The starting design was a 68-residue minibinder directed at D,D-heptose 1,7-bisphosphate phosphatase from an Omnitrophica bacterium. It lay with a three-stranded sheet against a target helix and the edge of a target strand. All structures and binding outcomes described here were computed, not measured.

Target sequence: MKVVFLDRDGVINKYPGDTRYVTRWEEFEFIPGSIEAIAKFNEKGFKVFIISNQAGVGKGLYSEKQLNRITKNMVKIMKRRNAEVTGIYYCIHHPQDNCSCRKPKTGLLVRALKDFGLRPTVSFFIGDSMVDVETAKNFGIKSVLLLSGKEKISHQQKWLFKPDYIFDNLLIASYYLCSHYE

Starting design: MEGFKKLTKKLLDKIKELYKKGKLELDILKIDGKNYLFVAISDGDSMRIFAFKLSPKKLKEILKVIKK

Predicted structure:
């Protein structure tokens, strides 16, 4: 059983910028190749989960209903293009809350595996930030850093955690991981 | 059997129960002639979102619930 956990912003859709959020559907833009990458993971037997901190909800910048609208439209487009996501998990807390679900804590990953009764033998966390790399380390799975969002190679000397893999974007990651983890 | 990937009778009954208690949002998505049940569950800590493919029989069943 193979699983990939994906961050959303900077992985699937265009990174909105530091301290910024996608607050409505019109601000959501797919990164080219991200939908194809998810379909590639599906074709090669990976269950795909989206795991994202959506602290803007806890900050009162947009509502759960607005987040649901963004997500509904994202899912419609992905399904129309034959990309399936097994489940989508958001932490909606304010960053200053002491919750168990906000990355780099692992509560959302635990919930995703529990909800589907999965015990994967191969797992990756694919994200665009050091929070994602740390989440993977905390969960005991391989970390994949994409350069399509927050982190750039020029930041490497400041990284507290070394990613197991680095790729430019999700599409490139999908080709590599699907071919090397059959 | 896949957990939430397949919309079993047991899972559908649970979804209807939670909807009646106001614990989730439901919508029907029609995509290229196929119907999906969009389910968003919020428990105050997190949101969990799923989209289950609906057979014609299950579509009729869930429409009775969400039209009320």
């Amino acid at each position: 059983m193979k699983v990939v956990f994906l961050d959303r912003d900077g992985v699937i859709n265009k990174y909105p910028g530091d301290t910024r959020y996608v607050t409505r559907w019109e601000e959501f833009e797919f990164i080219p190749g991200s939908i194809e990458a998810i379909a590639k993971f599906n074709e090669k037997g990976f269950k795909v989960f989206i795991i994202s901190n959506q602290a803007g909800v806890g900050k009162g910048l947009y509502s759960e209903k607005q987040l649901n609208r963004i997500t509904k439209n994202m899912v419609k487009i992905m399904k129309r293009r034959n990309a399936e996501v097994t489940g989508i998990y958001y932490c909606i807390h304010h960053p200053q809350d002491n919750c168990s679900c906000r990355k780099p804590k692992t509560g959302l990953l635990v919930r995703a595996l529990k909800d589907f009764g999965l015990r994967p033998t191969v797992s990756f966390f694919i994200g665009d930030s050091m929070v994602d790399v740390e989440t993977a380390k905390n969960f005991g799975i391989k970390s994949v850093l994409l350069l399509s969002g927050k982190e750039k190679i020029s930041h490497q000397q400041k990284w507290l955690f070394k990613p197991d893999y680095i790729f430019d974007n999700l599409l490139i990651a999908s080709y590599y991981l699907c071919s090397h983890y059959e | 059997m896949e957990g939430f990937k397949k919309l079993t009778k047991k899972l559908l009954d649970k979804i209807k129960e939670l909807y009646k208690k106001g614990k989730l949002e439901l919508d029907i998505l029609k995509i290229d002639g196929k119907n999906y049940l969009f389910v968003a569950i919020s428990d105050g800590d997190s949101m969990r979102i799923f989209a289950f493919k609906l057979s014609p029989k299950k579509l009729k069943e869930i429409l009775k619930v969400i039209k009320k």

The binder's third strand paired with the target through backbone hydrogen bonds, from Met47 to target Tyr90 and from Ile49 to target Ile88. The first and second strands covered the helix running from target Glu64 to Arg80, while binder Phe4 rested on target Asp115 and Phe116. Each candidate carried one substitution and was compared with the incumbent, the best design up to that point.

The first candidate changed binder lysine 5 to valine, in the N-terminal loop, where the lysine only grazed target Phe116. The substitution was computed to be unfavorable. Valine made the same marginal contact, so the interface offered no clear explanation.

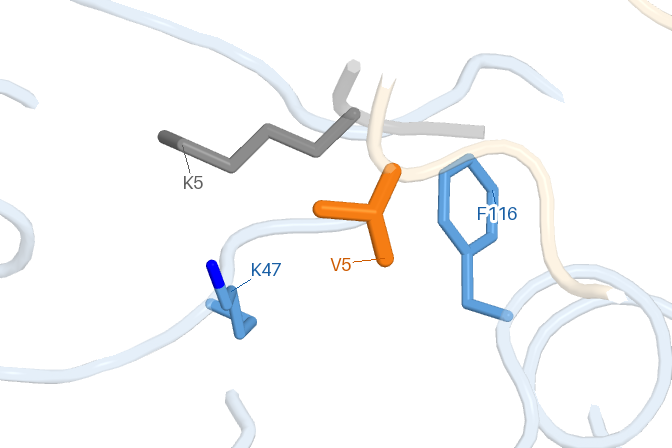
Lysine 5 to valine near target Lys47 and Phe116, with the old side chain in gray, the new one in orange and target residues in blue. In every panel, a dashed line is a polar contact in that particular model; the discussion ignores those that don't recur across predictions.

In the same loop, binder glycine 3, which had brushed target Asp115, was changed to methionine. This candidate came out behind in the prediction. Methionine packed against target Val75 and the stretch from Val85 to Ile88, and the loop rearranged: binder Phe4 left target Asp115 and Phe116 for Val75 and Lys79, and binder Met1 moved onto Phe116. Binder Ile31 also lost target Arg80. The new packing apparently did not repay the disturbance of existing contacts.

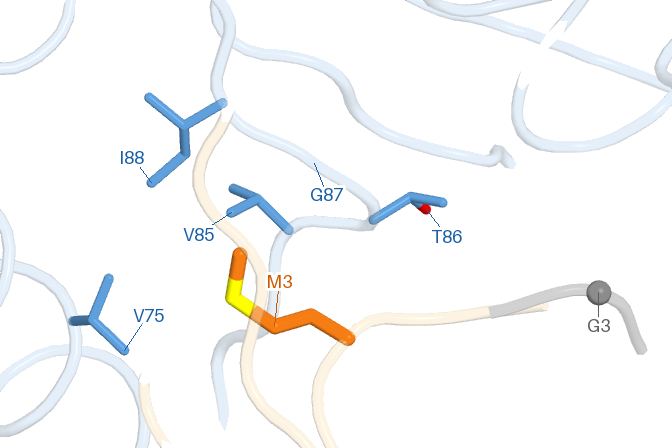
Glycine 3 to methionine beside target Val75 and Val85 to Ile88, with the old binder laid onto the new pose.

Binder methionine 47, on the third strand, was changed to asparagine. The methionine had packed against target Glu64, Leu67, Tyr90 and Ile92. The prediction was essentially unchanged. Asparagine kept the backbone pairing and packing with Tyr90, gave up Leu67 and Ile92, and hydrogen-bonded to target Glu64 and Asn68. Polar contacts seemed to offset the lost nonpolar ones, and the methionine was retained.

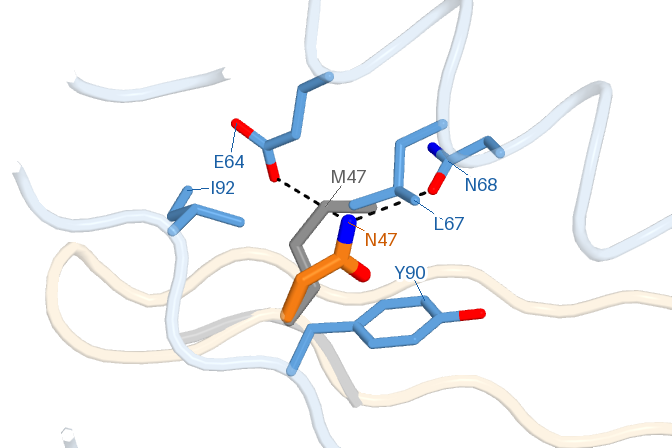
Methionine 47 to asparagine among target Glu64, Leu67, Asn68, Tyr90 and Ile92.

The next candidate changed the same binder residue, methionine 47, to isoleucine. It was expected to be a stronger binder and became the incumbent. Isoleucine no longer reached target Leu67 but kept the other contacts. Nearby, binder Asp45 gained a backbone hydrogen bond with target Ile92, and binder Ile49 began packing on target Ile88. Side chains branched at the beta carbon favor extended backbones, so isoleucine may have steadied the paired strand in a way that methionine and asparagine did not.

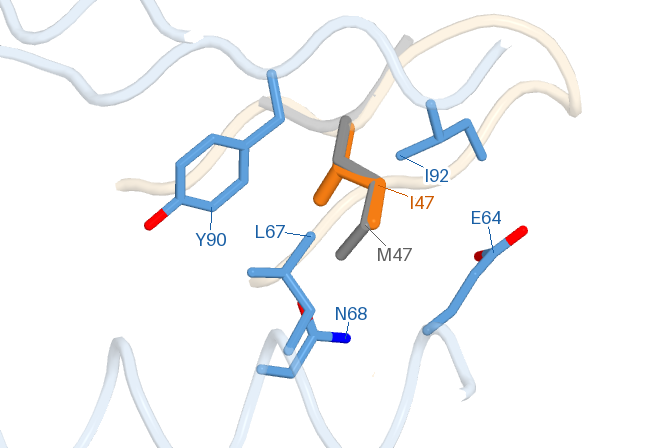
Methionine 47 to isoleucine among target Glu64, Leu67, Asn68, Tyr90 and Ile92.

Binder serine 46, which lay in light contact with target Tyr90, Ile92, Cys101 and Leu108, was then changed to isoleucine. The computed effect was neutral, and the serine stayed. Isoleucine packed against Cys101 and Leu108, but a backbone hydrogen bond from binder Asp45 to target His93 disappeared. The gain and the loss may have cancelled.

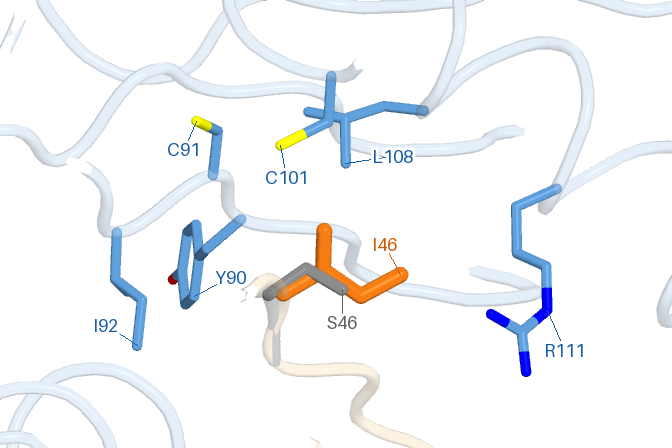
Serine 46 to isoleucine near target Tyr90, Ile92, Cys101 and Leu108.

In the turn before the third strand, binder aspartate 45 was changed to glycine. The aspartate had packed on target His93 and hydrogen-bonded to it through both side chain and backbone, besides pairing with the backbone of target Ile92. This candidate came out ahead in the prediction and replaced the incumbent. Glycine kept the backbone bonds and added one to the backbone of His93. Glycine can adopt turn geometries that strain other residues, which probably let the main chains pair more closely and outweighed the lost side chain.

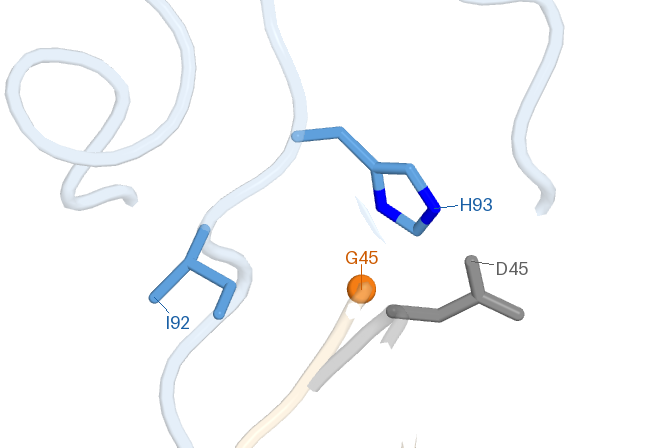
Aspartate 45 to glycine beside target Ile92 and His93.

With Gly45 and Ile47 in the binder, arginine 48 on the third strand was changed to isoleucine. The arginine had packed on target Tyr89, Arg111 and Asp115, forming a salt bridge with Asp115 while sitting near the like charge of Arg111. A weaker binder was expected to result. Isoleucine still packed on Tyr89 and Arg111 but could not form the salt bridge, and binder Gly45 lost its pairing with the backbone of target His93. New bonds from binder Asp43 to target Arg111 and binder Gly44 to His93 did not compensate. The bridge to Asp115 appeared to be worth more than relief of the repulsion.

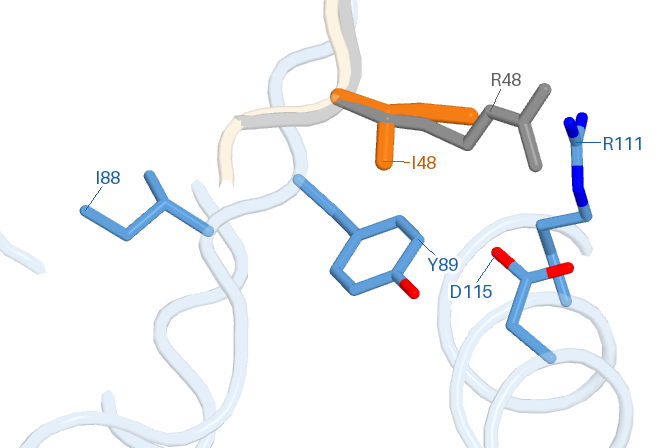
Arginine 48 to isoleucine near target Ile88, Tyr89, Arg111 and Asp115.

Binder methionine 1, which had no stable contact with the target, was changed to tyrosine. The candidate came out level with the incumbent and was not kept. The ring rested on target Gly117, but a peripheral contact from a presumably mobile terminus seemed to add little.

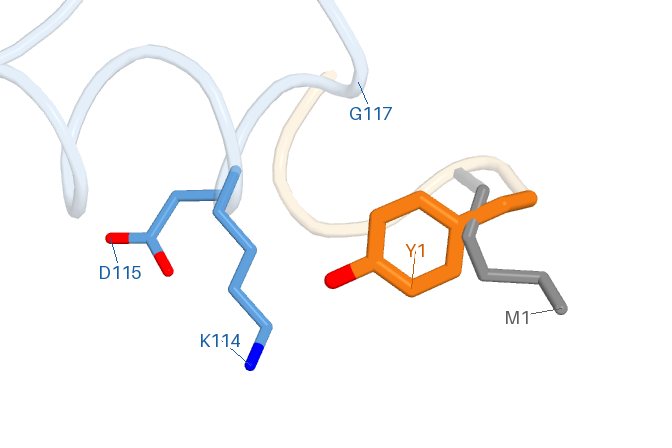
Methionine 1 to tyrosine near target Lys114, Asp115 and Gly117.

On the first strand, binder glutamate 25, which packed against and hydrogen-bonded to target Asn68, was changed to glutamine. The prediction hardly moved, and the glutamate remained. Glutamine preserved the hydrogen bond, suggesting that this contact did not require a charge.

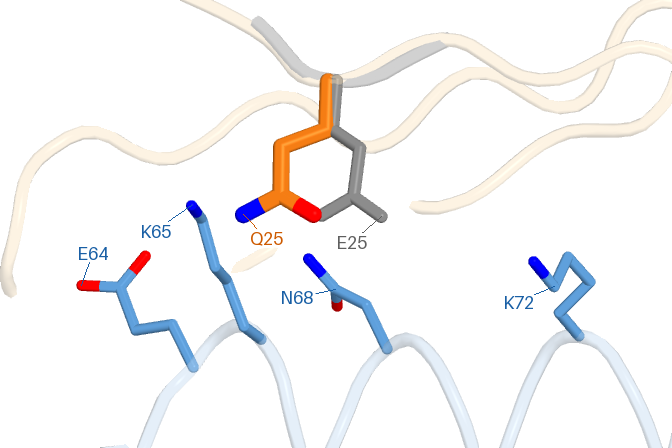
Glutamate 25 to glutamine near target Glu64, Lys65, Asn68 and Lys72.

Another candidate changed binder tyrosine 36 to phenylalanine, on the second strand, where the ring lay against target Lys79. It was expected to bind about as well as the incumbent, which stood. Phenylalanine packed on the same lysine, so the hydroxyl appeared dispensable.

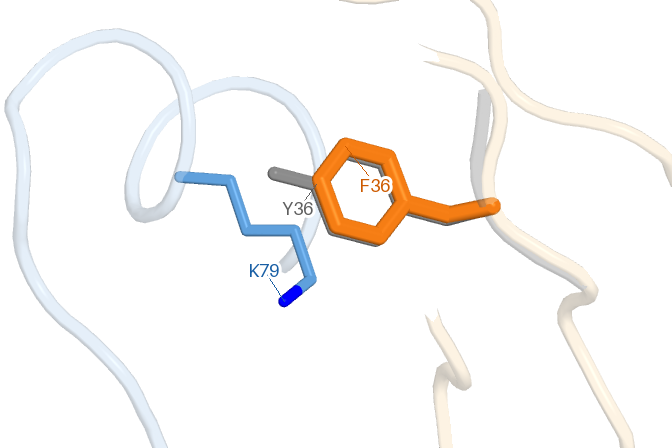
Tyrosine 36 to phenylalanine against target Lys79.

Binder isoleucine 31, on the first strand among target Lys76, Lys79 and Arg80, was changed to valine. The substitution was computed to be neutral and was not adopted. Valine reached the same residues, while binder Glu25 gained a salt bridge with target Lys72 and binder Phe38 touched target Asn68. The smaller side chain seemed sufficient to cover the nonpolar stems of these basic residues.

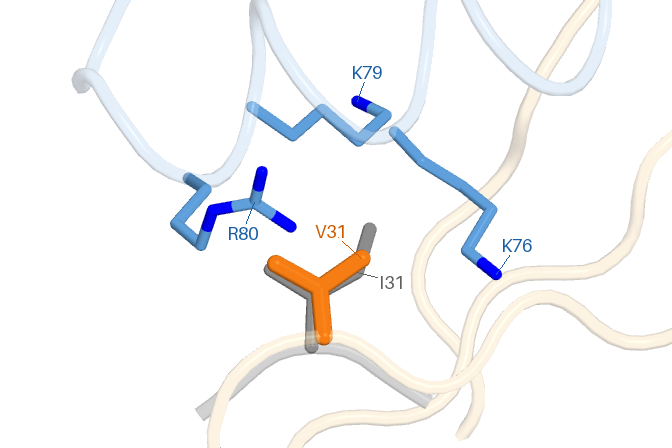
Isoleucine 31 to valine among target Lys76, Lys79 and Arg80.

Also on the first strand, binder aspartate 27 was changed to lysine. The aspartate had packed against target Lys72 and formed a salt bridge with it. This charge reversal was computed to be unfavorable. The binder adopted a different pose, in which the new lysine hydrogen-bonded to target Ser179, outside the original site. Placing a positive charge against a lysine-rich helix probably destabilized the original arrangement.

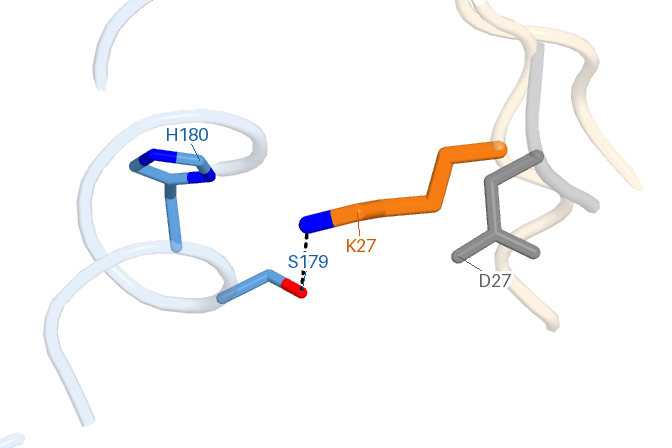
Aspartate 27 to lysine near target Ser179 and His180, with the old binder laid onto the new pose.

Binder serine 46, still only skimming target Tyr90 to Ile92, Cys101 and Leu108, was changed to threonine. Neither design came out ahead in the prediction, so the serine was kept. Threonine made similarly faint contacts, and binder Gly45 lost its pairing with the backbone of target His93. As with isoleucine here, a larger side chain coincided with a lost bond in the turn and brought no net benefit.

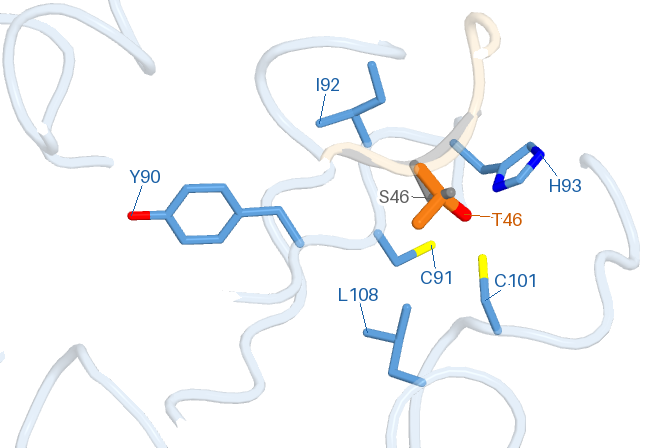
Serine 46 to threonine near target Tyr90 to His93, Cys101 and Leu108.

Farther along the third strand, binder phenylalanine 50 was changed to histidine. The phenyl ring had packed on target Gly87, Tyr89 and Phe116. The candidate was expected to be a weaker binder. Histidine kept Phe116 and hydrogen-bonded to the backbone of target Thr86, but no longer packed on Gly87 or Tyr89. This aromatic patch was probably better served by the larger, less polar ring.

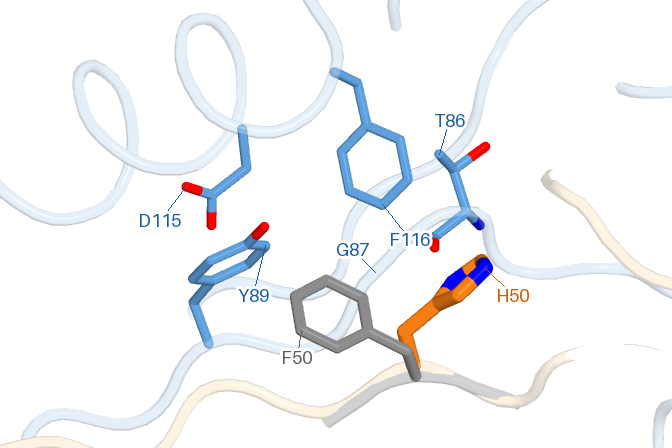
Phenylalanine 50 to histidine near target Thr86, Gly87, Tyr89, Asp115 and Phe116.

Binder arginine 48, with its salt bridge to target Asp115 and its packing on target Tyr89 and Arg111, was next changed to lysine. The computed outcome was about even, leaving the arginine in place. Lysine kept the salt bridge and the Tyr89 contact. Binder Ser46 gained a hydrogen bond to Arg111, and binder Ile49 lost its packing on target Ile88. Together with the isoleucine result at position 48, this pointed to positive charge as the useful feature.

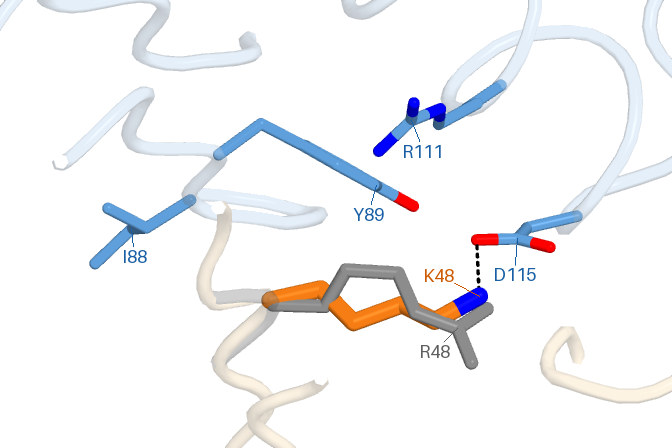
Arginine 48 to lysine near target Ile88, Tyr89, Arg111 and Asp115.

On the second strand, binder phenylalanine 38, which packed against target Thr71 and Lys72, was changed to valine. The candidate came out behind the incumbent in the prediction. Valine made no lasting contact with the target, and binder Ile49 lost its packing on target Ile88. The short side chain was likely unable to span the gap to the helix.

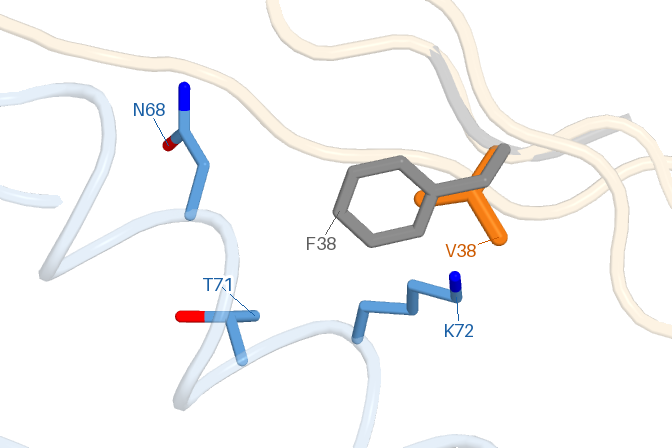
Phenylalanine 38 to valine near target Asn68, Thr71 and Lys72.

Binder phenylalanine 38 was also changed to leucine, at the same site against target Thr71 and Lys72. That substitution was computed to be unfavorable. Leucine reached Lys72 but not Thr71, while binder Leu29 lost target Lys76 and binder Ile49 lost target Ile88. Both aliphatic replacements suggested that the full ring filled this space and supported the packing around it.

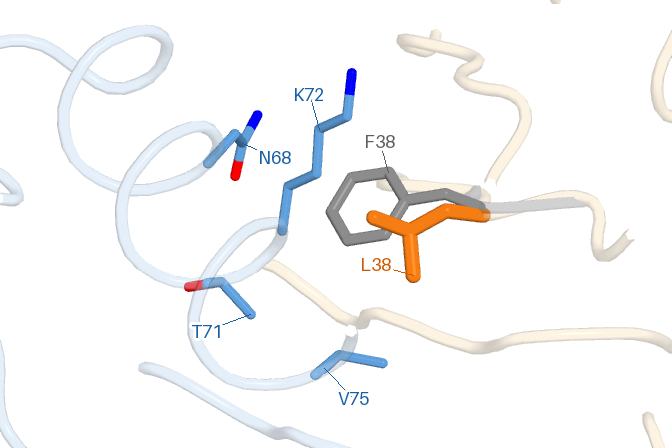
Phenylalanine 38 to leucine near target Asn68, Thr71, Lys72 and Val75.

The best design overall carried two substitutions, methionine 47 to isoleucine and aspartate 45 to glycine. It came out far ahead of the starting design in the prediction, and its interface was modelled with confidence.

Final design: MEGFKKLTKKLLDKIKELYKKGKLELDILKIDGKNYLFVAISDGGSIRIFAFKLSPKKLKEILKVIKK

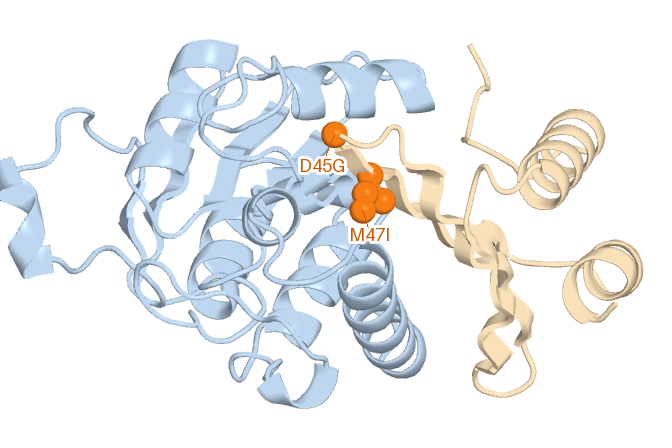
The final complex, with the target in pale blue, the binder in pale orange and the side chains that differ from the start as orange spheres.

Against this target, the predictions favored a binder strand and turn paired with the target backbone from Ile88 to His93, with glycine at binder position 45 and isoleucine at 47. Binder Ile49 shared in that pairing but was not varied. The predictions also favored arginine or lysine at binder position 48 for target Asp115, phenylalanine at 50 for target Tyr89 and Phe116, and phenylalanine at 38 for target Thr71 and Lys72. Facing the basic helix, aspartate suited binder position 27, while 25 accepted an acid or an amide, 31 either isoleucine or valine, and 36 either tyrosine or phenylalanine. Larger residues at binder positions 1 and 46 offered no computed gain. The changes to avoid, by the same predictions, were a positive charge at 27, loss of charge at 48, smaller aliphatic residues at 38, a polar ring at 50, and methionine at 3 or valine at 5 in the binder's N-terminal loop.